User: How can a small helical protein grip a site made largely of loops, where greasy side chains lie among charged ones and exposed backbone? The target is an acyl dehydratase from Bradyrhizobium yuanmingense, possibly one domain of it, and the binder is a 64-residue minibinder.

Target: MAGYIDLKDYAARKGQAVGTSRWFEIDQKRINEFAEVTEDRQFIHVDPEEAAKTPFRGTIAHGFLTLSMLLPMAVDALPGINGRIMSVNYGFDKIRFVTPVPSGSKIRAHFKLVDVTPRSPMEFLTRSEVSVEIQGIEKPALIAEWLGIAHFAEPMEI

Starting binder: DDIAEEMAEWMLEEAEESDASEEDKERLRELAEELREADENGDDEAYDELFWEAWEFYYEYITR

Computed backbone of the complex, before any changes:
Amino acid sequence: MAGYIDLKDYAARKGQAVGTSRWFEIDQKRINEFAEVTEDRQFIHVDPEEAAKTPFRGTIAHGFLTLSMLLPMAVDALPGINGRIMSVNYGFDKIRFVTPVPSGSKIRAHFKLVDVTPRSPMEFLTRSEVSVEIQGIEKPALIAEWLGIAHFAEPMEI
Amino acid sequence: DDIAEEMAEWMLEEAEESDASEEDKERLRELAEELREADENGDDEAYDELFWEAWEFYYEYITR
């Protein structure tokens, strides 16, 4: 946990790296559960025996599973914002799935603040560049530009 | 060790041995060729997109 920062000071870090999460393991159990919940049961995700016969040499995570891990990675990586009462996962300007994540891999997210802009006196749009690293692999699992809305109980200045 | 090139070659080899239609095999060959061209041109966005397109086509039309 990176501690707490005032909104104004966070916004001043525009263009800078603002956090890196700890490693999270993407094991086969998690992949199997995601496959059931999403009904995406492709053999490359859920059948280790058949997947081992491919050049992947084993199963890989769904791209959307990796994407879904952004929230816990952000919670771990980013500072809390003083006075923030709620954050909304608002959407993305882009997402690109780059490298398959082998079952059993560890991933972590790197965050760079693009900007913080007011939507109202108490609501601020945050835009972050995200890169998800796979431990031991040079190319990222995915890259994204992620949008959040920070809500406050009183007007804020940036 | 470029896993994307290895995977493309593997998919083509498996497709040639499969019961898939010649039309589907030809489409996979086209995707694999486009993937190699994107790699040669250094077009990383096209490469990433074509890799997943080729895999999904292989899965949907060659293995089924």
């Amino acid at each position: 946990m990176a501690g707490y920062i005032d909104l104004k000071d966070y916004a001043a870090r525009k263009g800078q790296a603002v956090g890196t999460s700890r490693w999270f393991e993407i094991d086969q159990k998690r992949i199997n559960e995601f496959a059931e919940v999403t009904e995406d049961r492709q053999f490359i995700h859920v059948d280790p025996e058949e997947a081992a016969k491919t050049p992947f040499r084993g199963t890989i995570a769904h791209g959307f599973l990796t994407l879904s891990m952004l929230l816990p990675m952000a919670v771990d990586a980013l500072p809390g914002i003083n006075g923030r009462i709620m954050s909304v996962n608002y959407g993305f300007d882009k997402i690109r799935f780059v490298t398959p994540v082998p079952s059993g891999s560890k991933i972590r997210a790197h965050f760079k603040l693009v900007d913080v802009t007011p939507r109202s006196p108490m609501e601020f749009l945050t835009r972050s560049e995200v890169s998800v690293e796979i431990q031991g692999i040079e190319k990222p699992a995915l890259i994204a530009e992620w949008l959040g809305i920070a809500h406050f109980a009183e007007p804020m200045e940036i | 060790d470029d896993i994307a090139e290895e995977m493309a070659e593997w998919m083509l080899e498996e497709a040639e041995e499969s019961d898939a239609s010649e039309e589907d095999k030809e489409r996979l060959r086209e995707l694999a060729e486009e993937l190699r061209e994107a790699d040669e041109n250094g077009d990383d966005e096209a490469y990433d997109e074509l890799f997943w397109e080729a895999w999904e086509f292989y899965y949907e039309y060659i293995t089924r």

Reply: It has to cover nonpolar surface without stranding polar groups away from water. All structures and binding outcomes here are computational predictions, and none has been measured. Each step mutates the template, meaning the best design so far.

User: Binder M7, in helix 1, rests against target P55 and F56. What's the binding verdict on M7S?

Reply: Unfavorable: weaker predicted binding. The variant has no reliable placement on the target. Serine is probably too short and polar to cover those rings.

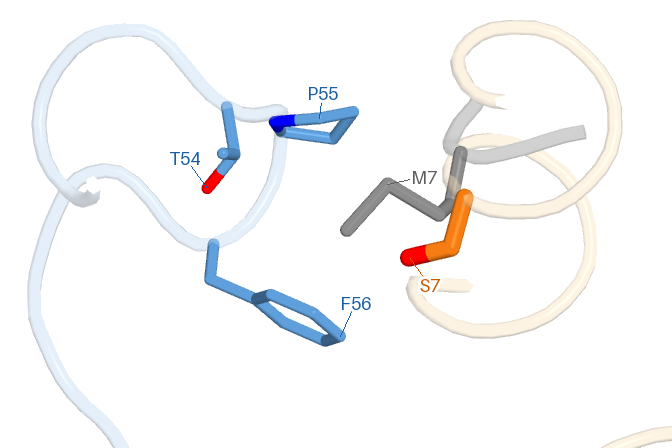
M7S beside target T54, P55 and F56, with the old side chain gray, the new one orange and target residues blue. Only one of the repeated predictions is pictured each time, with dashes for its possible hydrogen bonds; the text goes by what most predictions agree on, which may be fewer bonds.

User: Binder loop residue E45 lies against target R96 and forms a salt bridge with it. Does E45Q bring stronger binding than the template's?

Reply: No; predicted binding about matches the template, so E45 stays. Glutamine only grazes R96, suggesting that this charge pair contributes little.

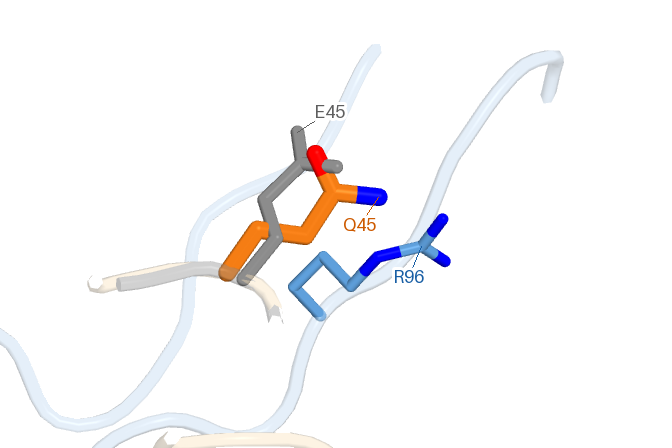
E45Q beside target R96.

User: Binder D48, in helix 3, touches target V98 and pairs with target K139. Does D48S reduce binding?

Reply: Yes, it reduces predicted binding. Serine's contacts are uncertain, but giving up both the charge and some packing may be the cost.

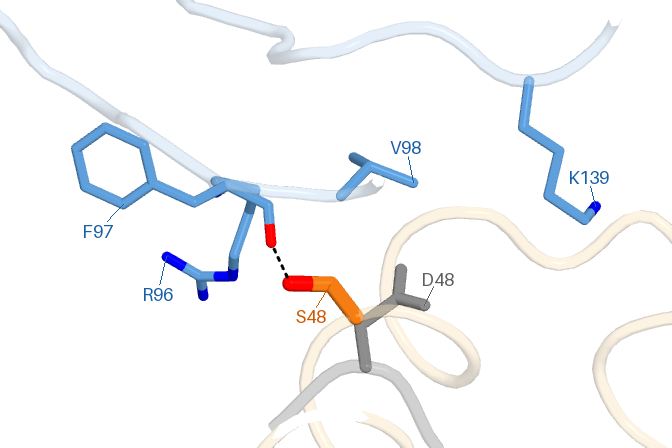
D48S with target R96, F97, V98 and K139.

User: Binder E6, in helix 1, leans on target P55 and salt-bridges target R57. What's the verdict on E6L?

Reply: Unfavorable: binding is expected to weaken. No dependable pose emerges, though leucine's inability to pair with arginine is a plausible cause.

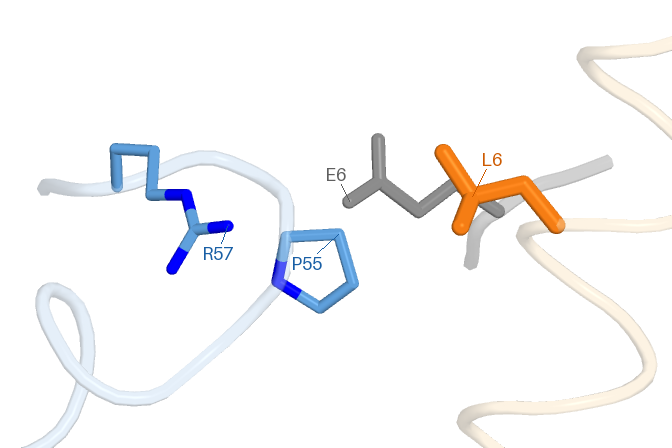
E6L, laid onto the earlier design's pose, with target P55 and R57.

User: In binder helix 3, A46 has no steady contact, F51 meets target F56, and E56 hydrogen-bonds to target Q42. Do A46K, F51L and E56D together strengthen binding?

Reply: No, modelled binding weakens, and the arrangement is uncertain. Shorter side chains at 51 and 56 might fail to reach their partners, but no mutation can be blamed individually.

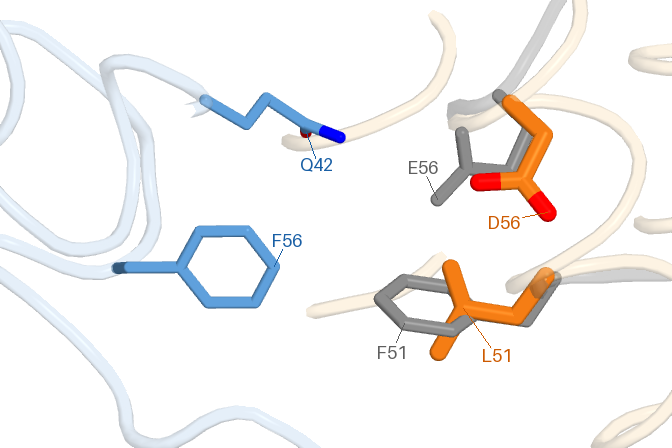
F51L and E56D with target Q42 and F56.

User: Binder I3 sits on target P55 and F56, binder E6 pairs with target R57, and binder Y47 brushes target K139. Do I3Q, E6Q and Y47V reduce binding?

Reply: Yes, computed binding drops, with no trustworthy pose. The glutamines remove a nonpolar side chain and a charge from helix 1, which could matter, although their effects cannot be separated from Y47V.

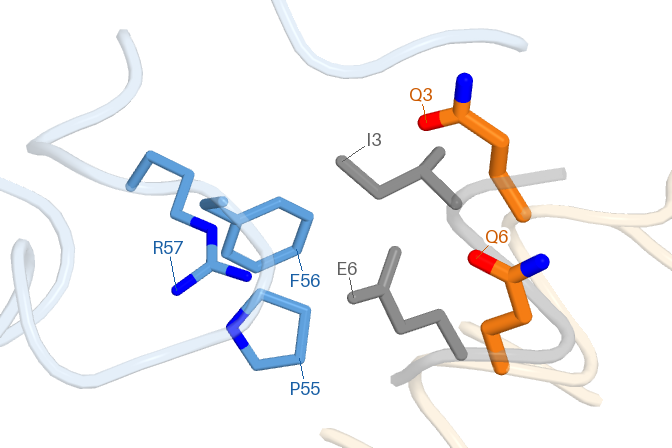
I3Q and E6Q, laid onto the earlier design's pose, with target P55, F56 and R57.

User: Binder E45 still pairs with target R96. What's the verdict on E45S?

Reply: Indifferent: no real change is predicted, and the starting design remains the template. The pose is doubtful, but the outcome agrees with E45Q in suggesting that this salt bridge is dispensable.

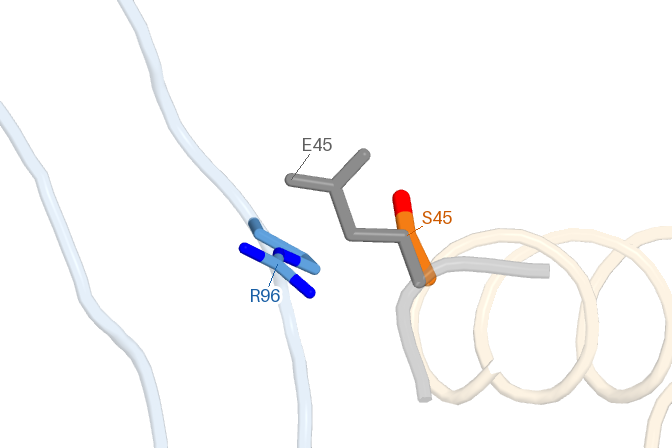
E45S beside target R96.

User: T63, in the binder's C-terminal loop, has no lasting target contact. Does T63R bring stronger binding?

Reply: Yes, stronger binding is predicted, and T63R joins the template. Arginine lies against target F43 and forms a salt bridge with target E50, while binder W52 gains a hydrogen bond to the backbone of target V98. Arginine's long stem and charged tip probably extend the interface beyond threonine's reach.

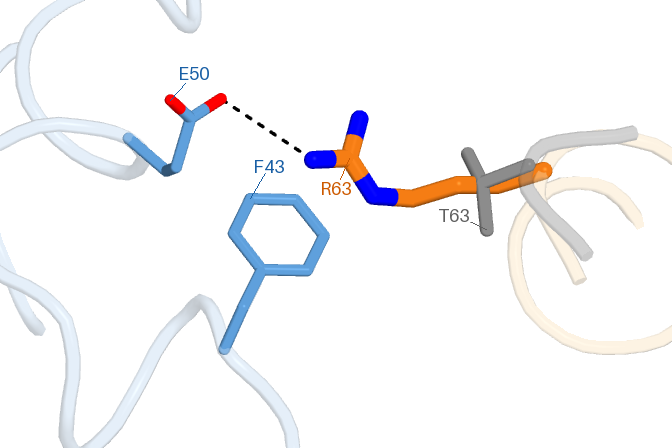
T63R with target F43 and E50.

User: Binder Y59, in helix 3, covers target Q42 and F43. Does Y59G reduce binding?

Reply: No, predicted binding holds, though the template keeps tyrosine. Glycine scarcely reaches Q42. Binder D48 loses its bridge to target K139, binder W52 loses target I60 and the V98 hydrogen bond, and binder M7 gains target T54. The contacts don't explain why these losses cost so little.

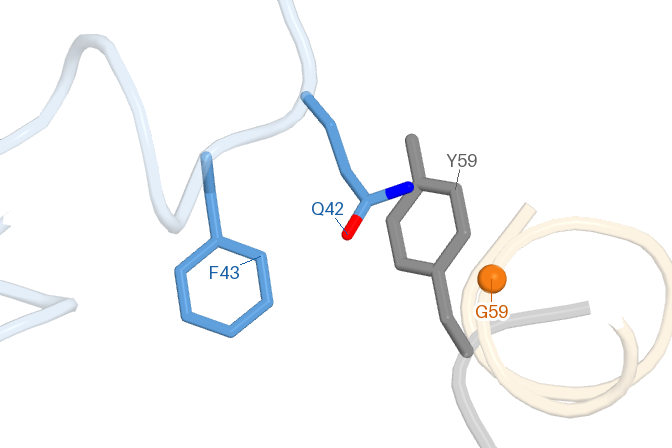
Y59G with target Q42 and F43.

User: Binder W55, in helix 3, hydrogen-bonds to target Q42 and nestles against target F43, I44 and F56. What's the verdict on W55V?

Reply: Unfavorable: much weaker predicted binding, without a credible pose. Valine offers neither the broad indole ring nor its hydrogen-bond donor, so the binder likely loses an anchor.

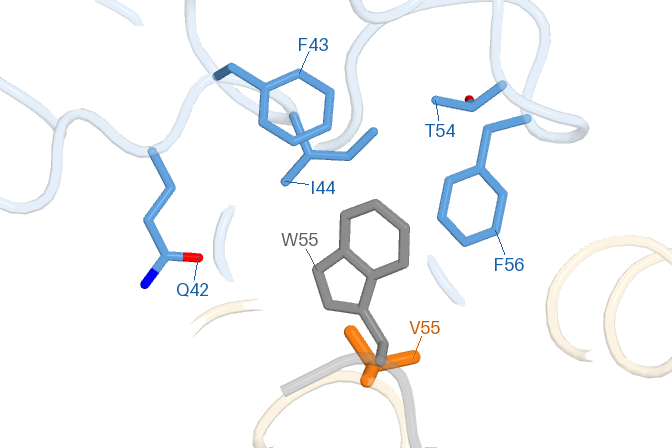
W55V with target Q42, F43, I44, T54 and F56.

User: In this template, binder I3 has no steady contact and Y47 skims target K139. Binder D48 touches target V98 and bridges to target R96 and K139. Do I3L, Y47E and D48P strengthen binding?

Reply: Yes, predicted binding is much stronger, and all three enter the template. L3 reaches target P55, F56 and P100, E47 pairs with K139, and P48 rests on V98, while binder E45 stops packing against R96. Glutamate may take over the charge pairing while proline suits the beginning of helix 3, but the credit belongs to the combination.

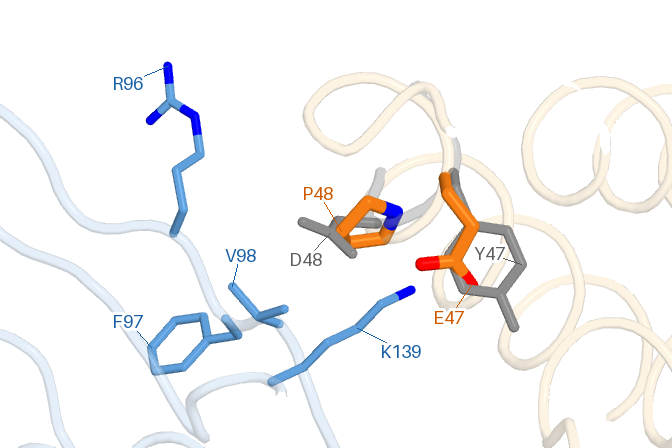
D48P and Y47E with target R96, F97, V98 and K139.

User: Binder E6 still contacts target P55 and pairs with target R57. Does E6F reduce binding?

Reply: Yes, it sharply reduces expected binding, and the new contacts cannot be trusted. Like leucine and glutamine, phenylalanine lacks the negative charge that R57 seems to favor, and its bulk may add a penalty.

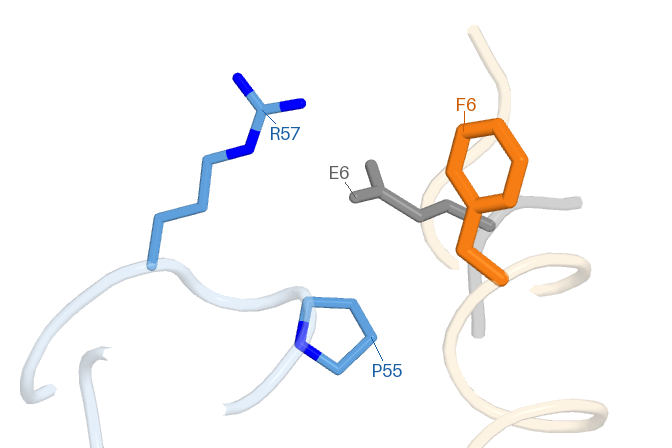
E6F with target P55 and R57.

User: Binder L3, in helix 1, fits against target P55, F56 and P100. What's the verdict on L3W?

Reply: Unfavorable: far weaker computed binding. Tryptophan keeps F56 and P100 but loses P55. The salt bridges from binder E6 and E47 disappear and binder W52 leaves target F56, although binder M7 gains target T54. The large ring probably nudges the binder out of alignment.

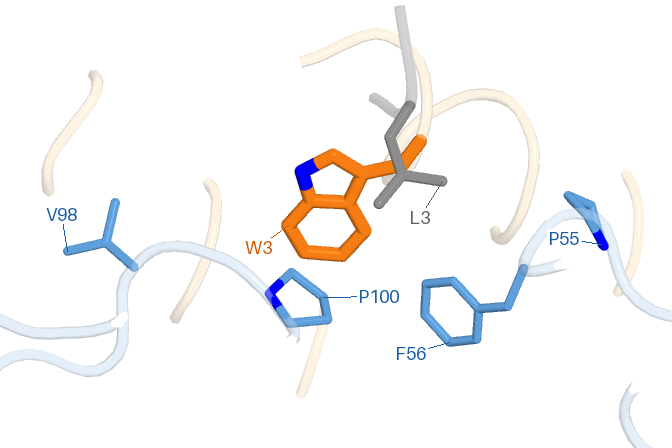
L3W with target P55, F56, V98 and P100.

User: Binder M7 covers target P55 and F56, while binder D44, in a loop, and E56 only graze target K139 and Q42, respectively. Do M7Y, D44S and E56F strengthen binding?

Reply: No, predicted binding weakens greatly, with no reliable placement. A rigid tyrosine may fit poorly where flexible methionine sits, but either accompanying mutation could also be responsible.

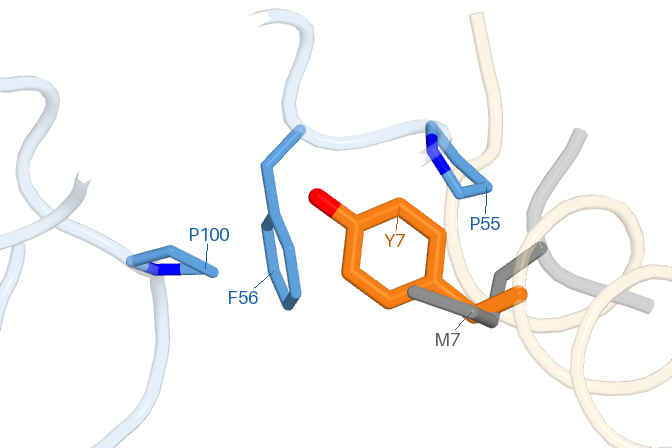
M7Y with target P55, F56 and P100.

User: Binder M11, in helix 1, makes no consistent target contact. Does M11L reduce binding?

Reply: No, it increases predicted binding, and the template takes M11L. Leucine has no steady contact either, and binder R63 loses its bridge to target E50, so the contacts don't account for the gain. Better packing within the binder is one possibility.

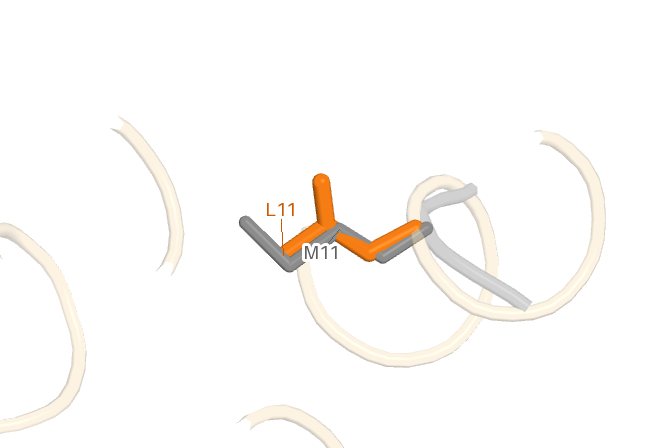
M11L, with no target residue close enough to be drawn.

User: Binder L3 now touches target P55 and P100, binder P48 meets target V98, and binder Y59 covers target Q42 and F43. What's the verdict on L3M, P48N and Y59L?

Reply: Unfavorable: weaker modelled binding. M3 contacts target F56 and P100, N48 keeps V98 and hydrogen-bonds to the backbone of target F97, and L59 retains only Q42. Binder E6 gains packing against P55, but binder W52 loses target I60 and W55 loses its bond to Q42. Disturbing these tryptophans may outweigh the gains, though no single mutation is isolated.

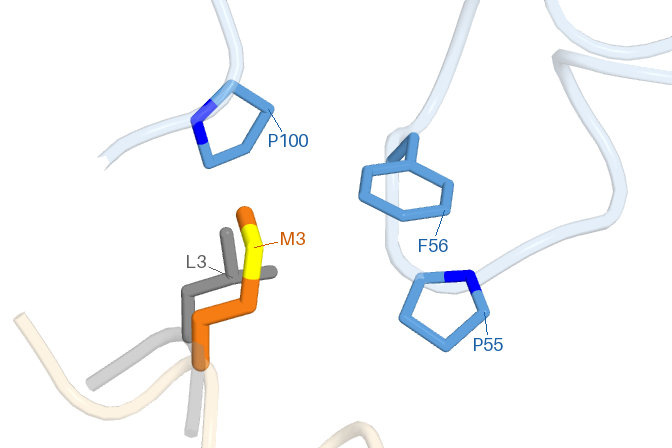
L3M with target P55, F56 and P100.

User: Binder A54, in helix 3, has no steady partner on the target. Does A54G bring stronger binding?

Reply: No; expected binding roughly matches the template, which keeps alanine. Glycine also lacks a partner, and binder F51 picks up target P100. The methyl group appears to matter little to the interface.

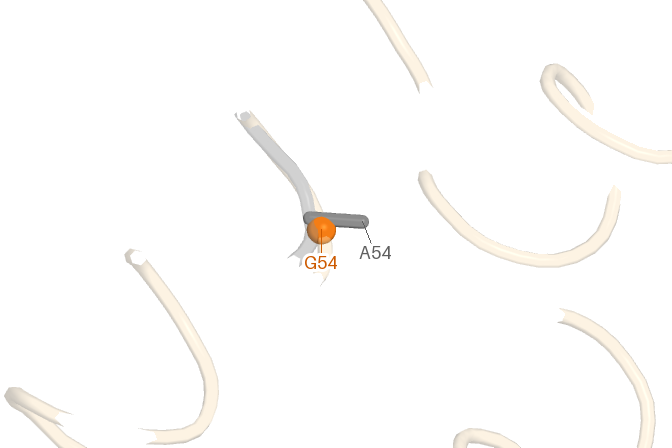
A54G, with no target residue close enough to be drawn.

User: Binder W10, in helix 1, lies on target T54 and P55 and hydrogen-bonds to the backbone of target K53. Binder D1 and E53 have no regular contacts. Do D1S, W10Y and E53A reduce binding?

Reply: No, predicted binding holds, and the template is unchanged. Y10 keeps the packing without the hydrogen bond, and binder R63 regains its bridge to target E50. An aromatic face may suffice at position 10, unless the other changes mask a loss.

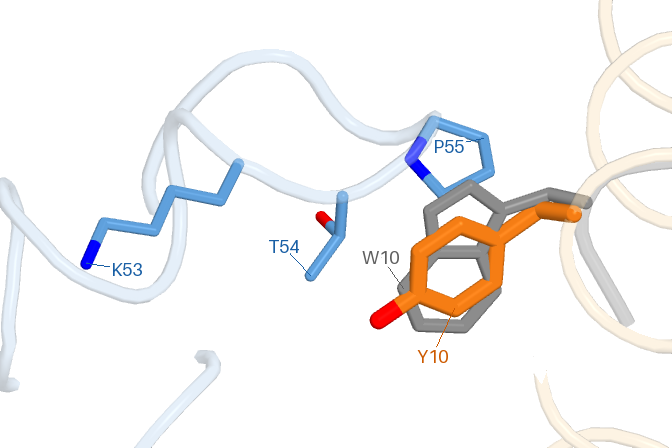
W10Y with target K53, T54 and P55.

User: Which design comes out best overall?

Reply: The one carrying I3L, M11L, Y47E, D48P and T63R. It is predicted to bind far better than the start, with a confidently modelled interface.

Final binder: DDLAEEMAEWLLEEAEESDASEEDKERLRELAEELREADENGDDEAEPELFWEAWEFYYEYIRR

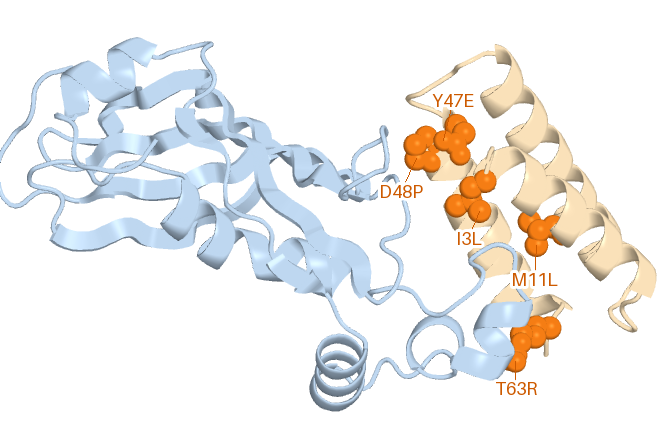
The whole final complex, with the target pale blue, the binder pale orange and side chains that differ from the start as orange spheres.

User: What does this target want from a binder?

Reply: The predictions favor a closely fitted nonpolar center with acidic residues at its edges. On binder helix 3, W55 has the clearest support, spanning target F43, I44, T54 and F56 while hydrogen-bonding to Q42. Binder F51 and W52 add aromatic cover over target F56, with W52 also reaching target I60, P100 and the V98 backbone, though neither is tested alone. On helix 1, the favored residues around target P55 are leucine at 3, methionine at 7 and an aromatic ring at 10.

At the edges, the predictions favor binder E6 facing target R57, and binder E47 facing target K139 with P48 on target V98, a pair supported only together with L3. Arginine at 63 helps, perhaps chiefly through target F43, since its salt bridge comes and goes. Leucine at 11 seems to help indirectly.

The changes to avoid are shrinking binder W55 or M7, removing the charge at 6, crowding position 3 with tryptophan, and swapping D48 for serine alone. Binder positions 45, 54 and 59 tolerate the single mutations tried, so a visible contact does not always add to predicted binding.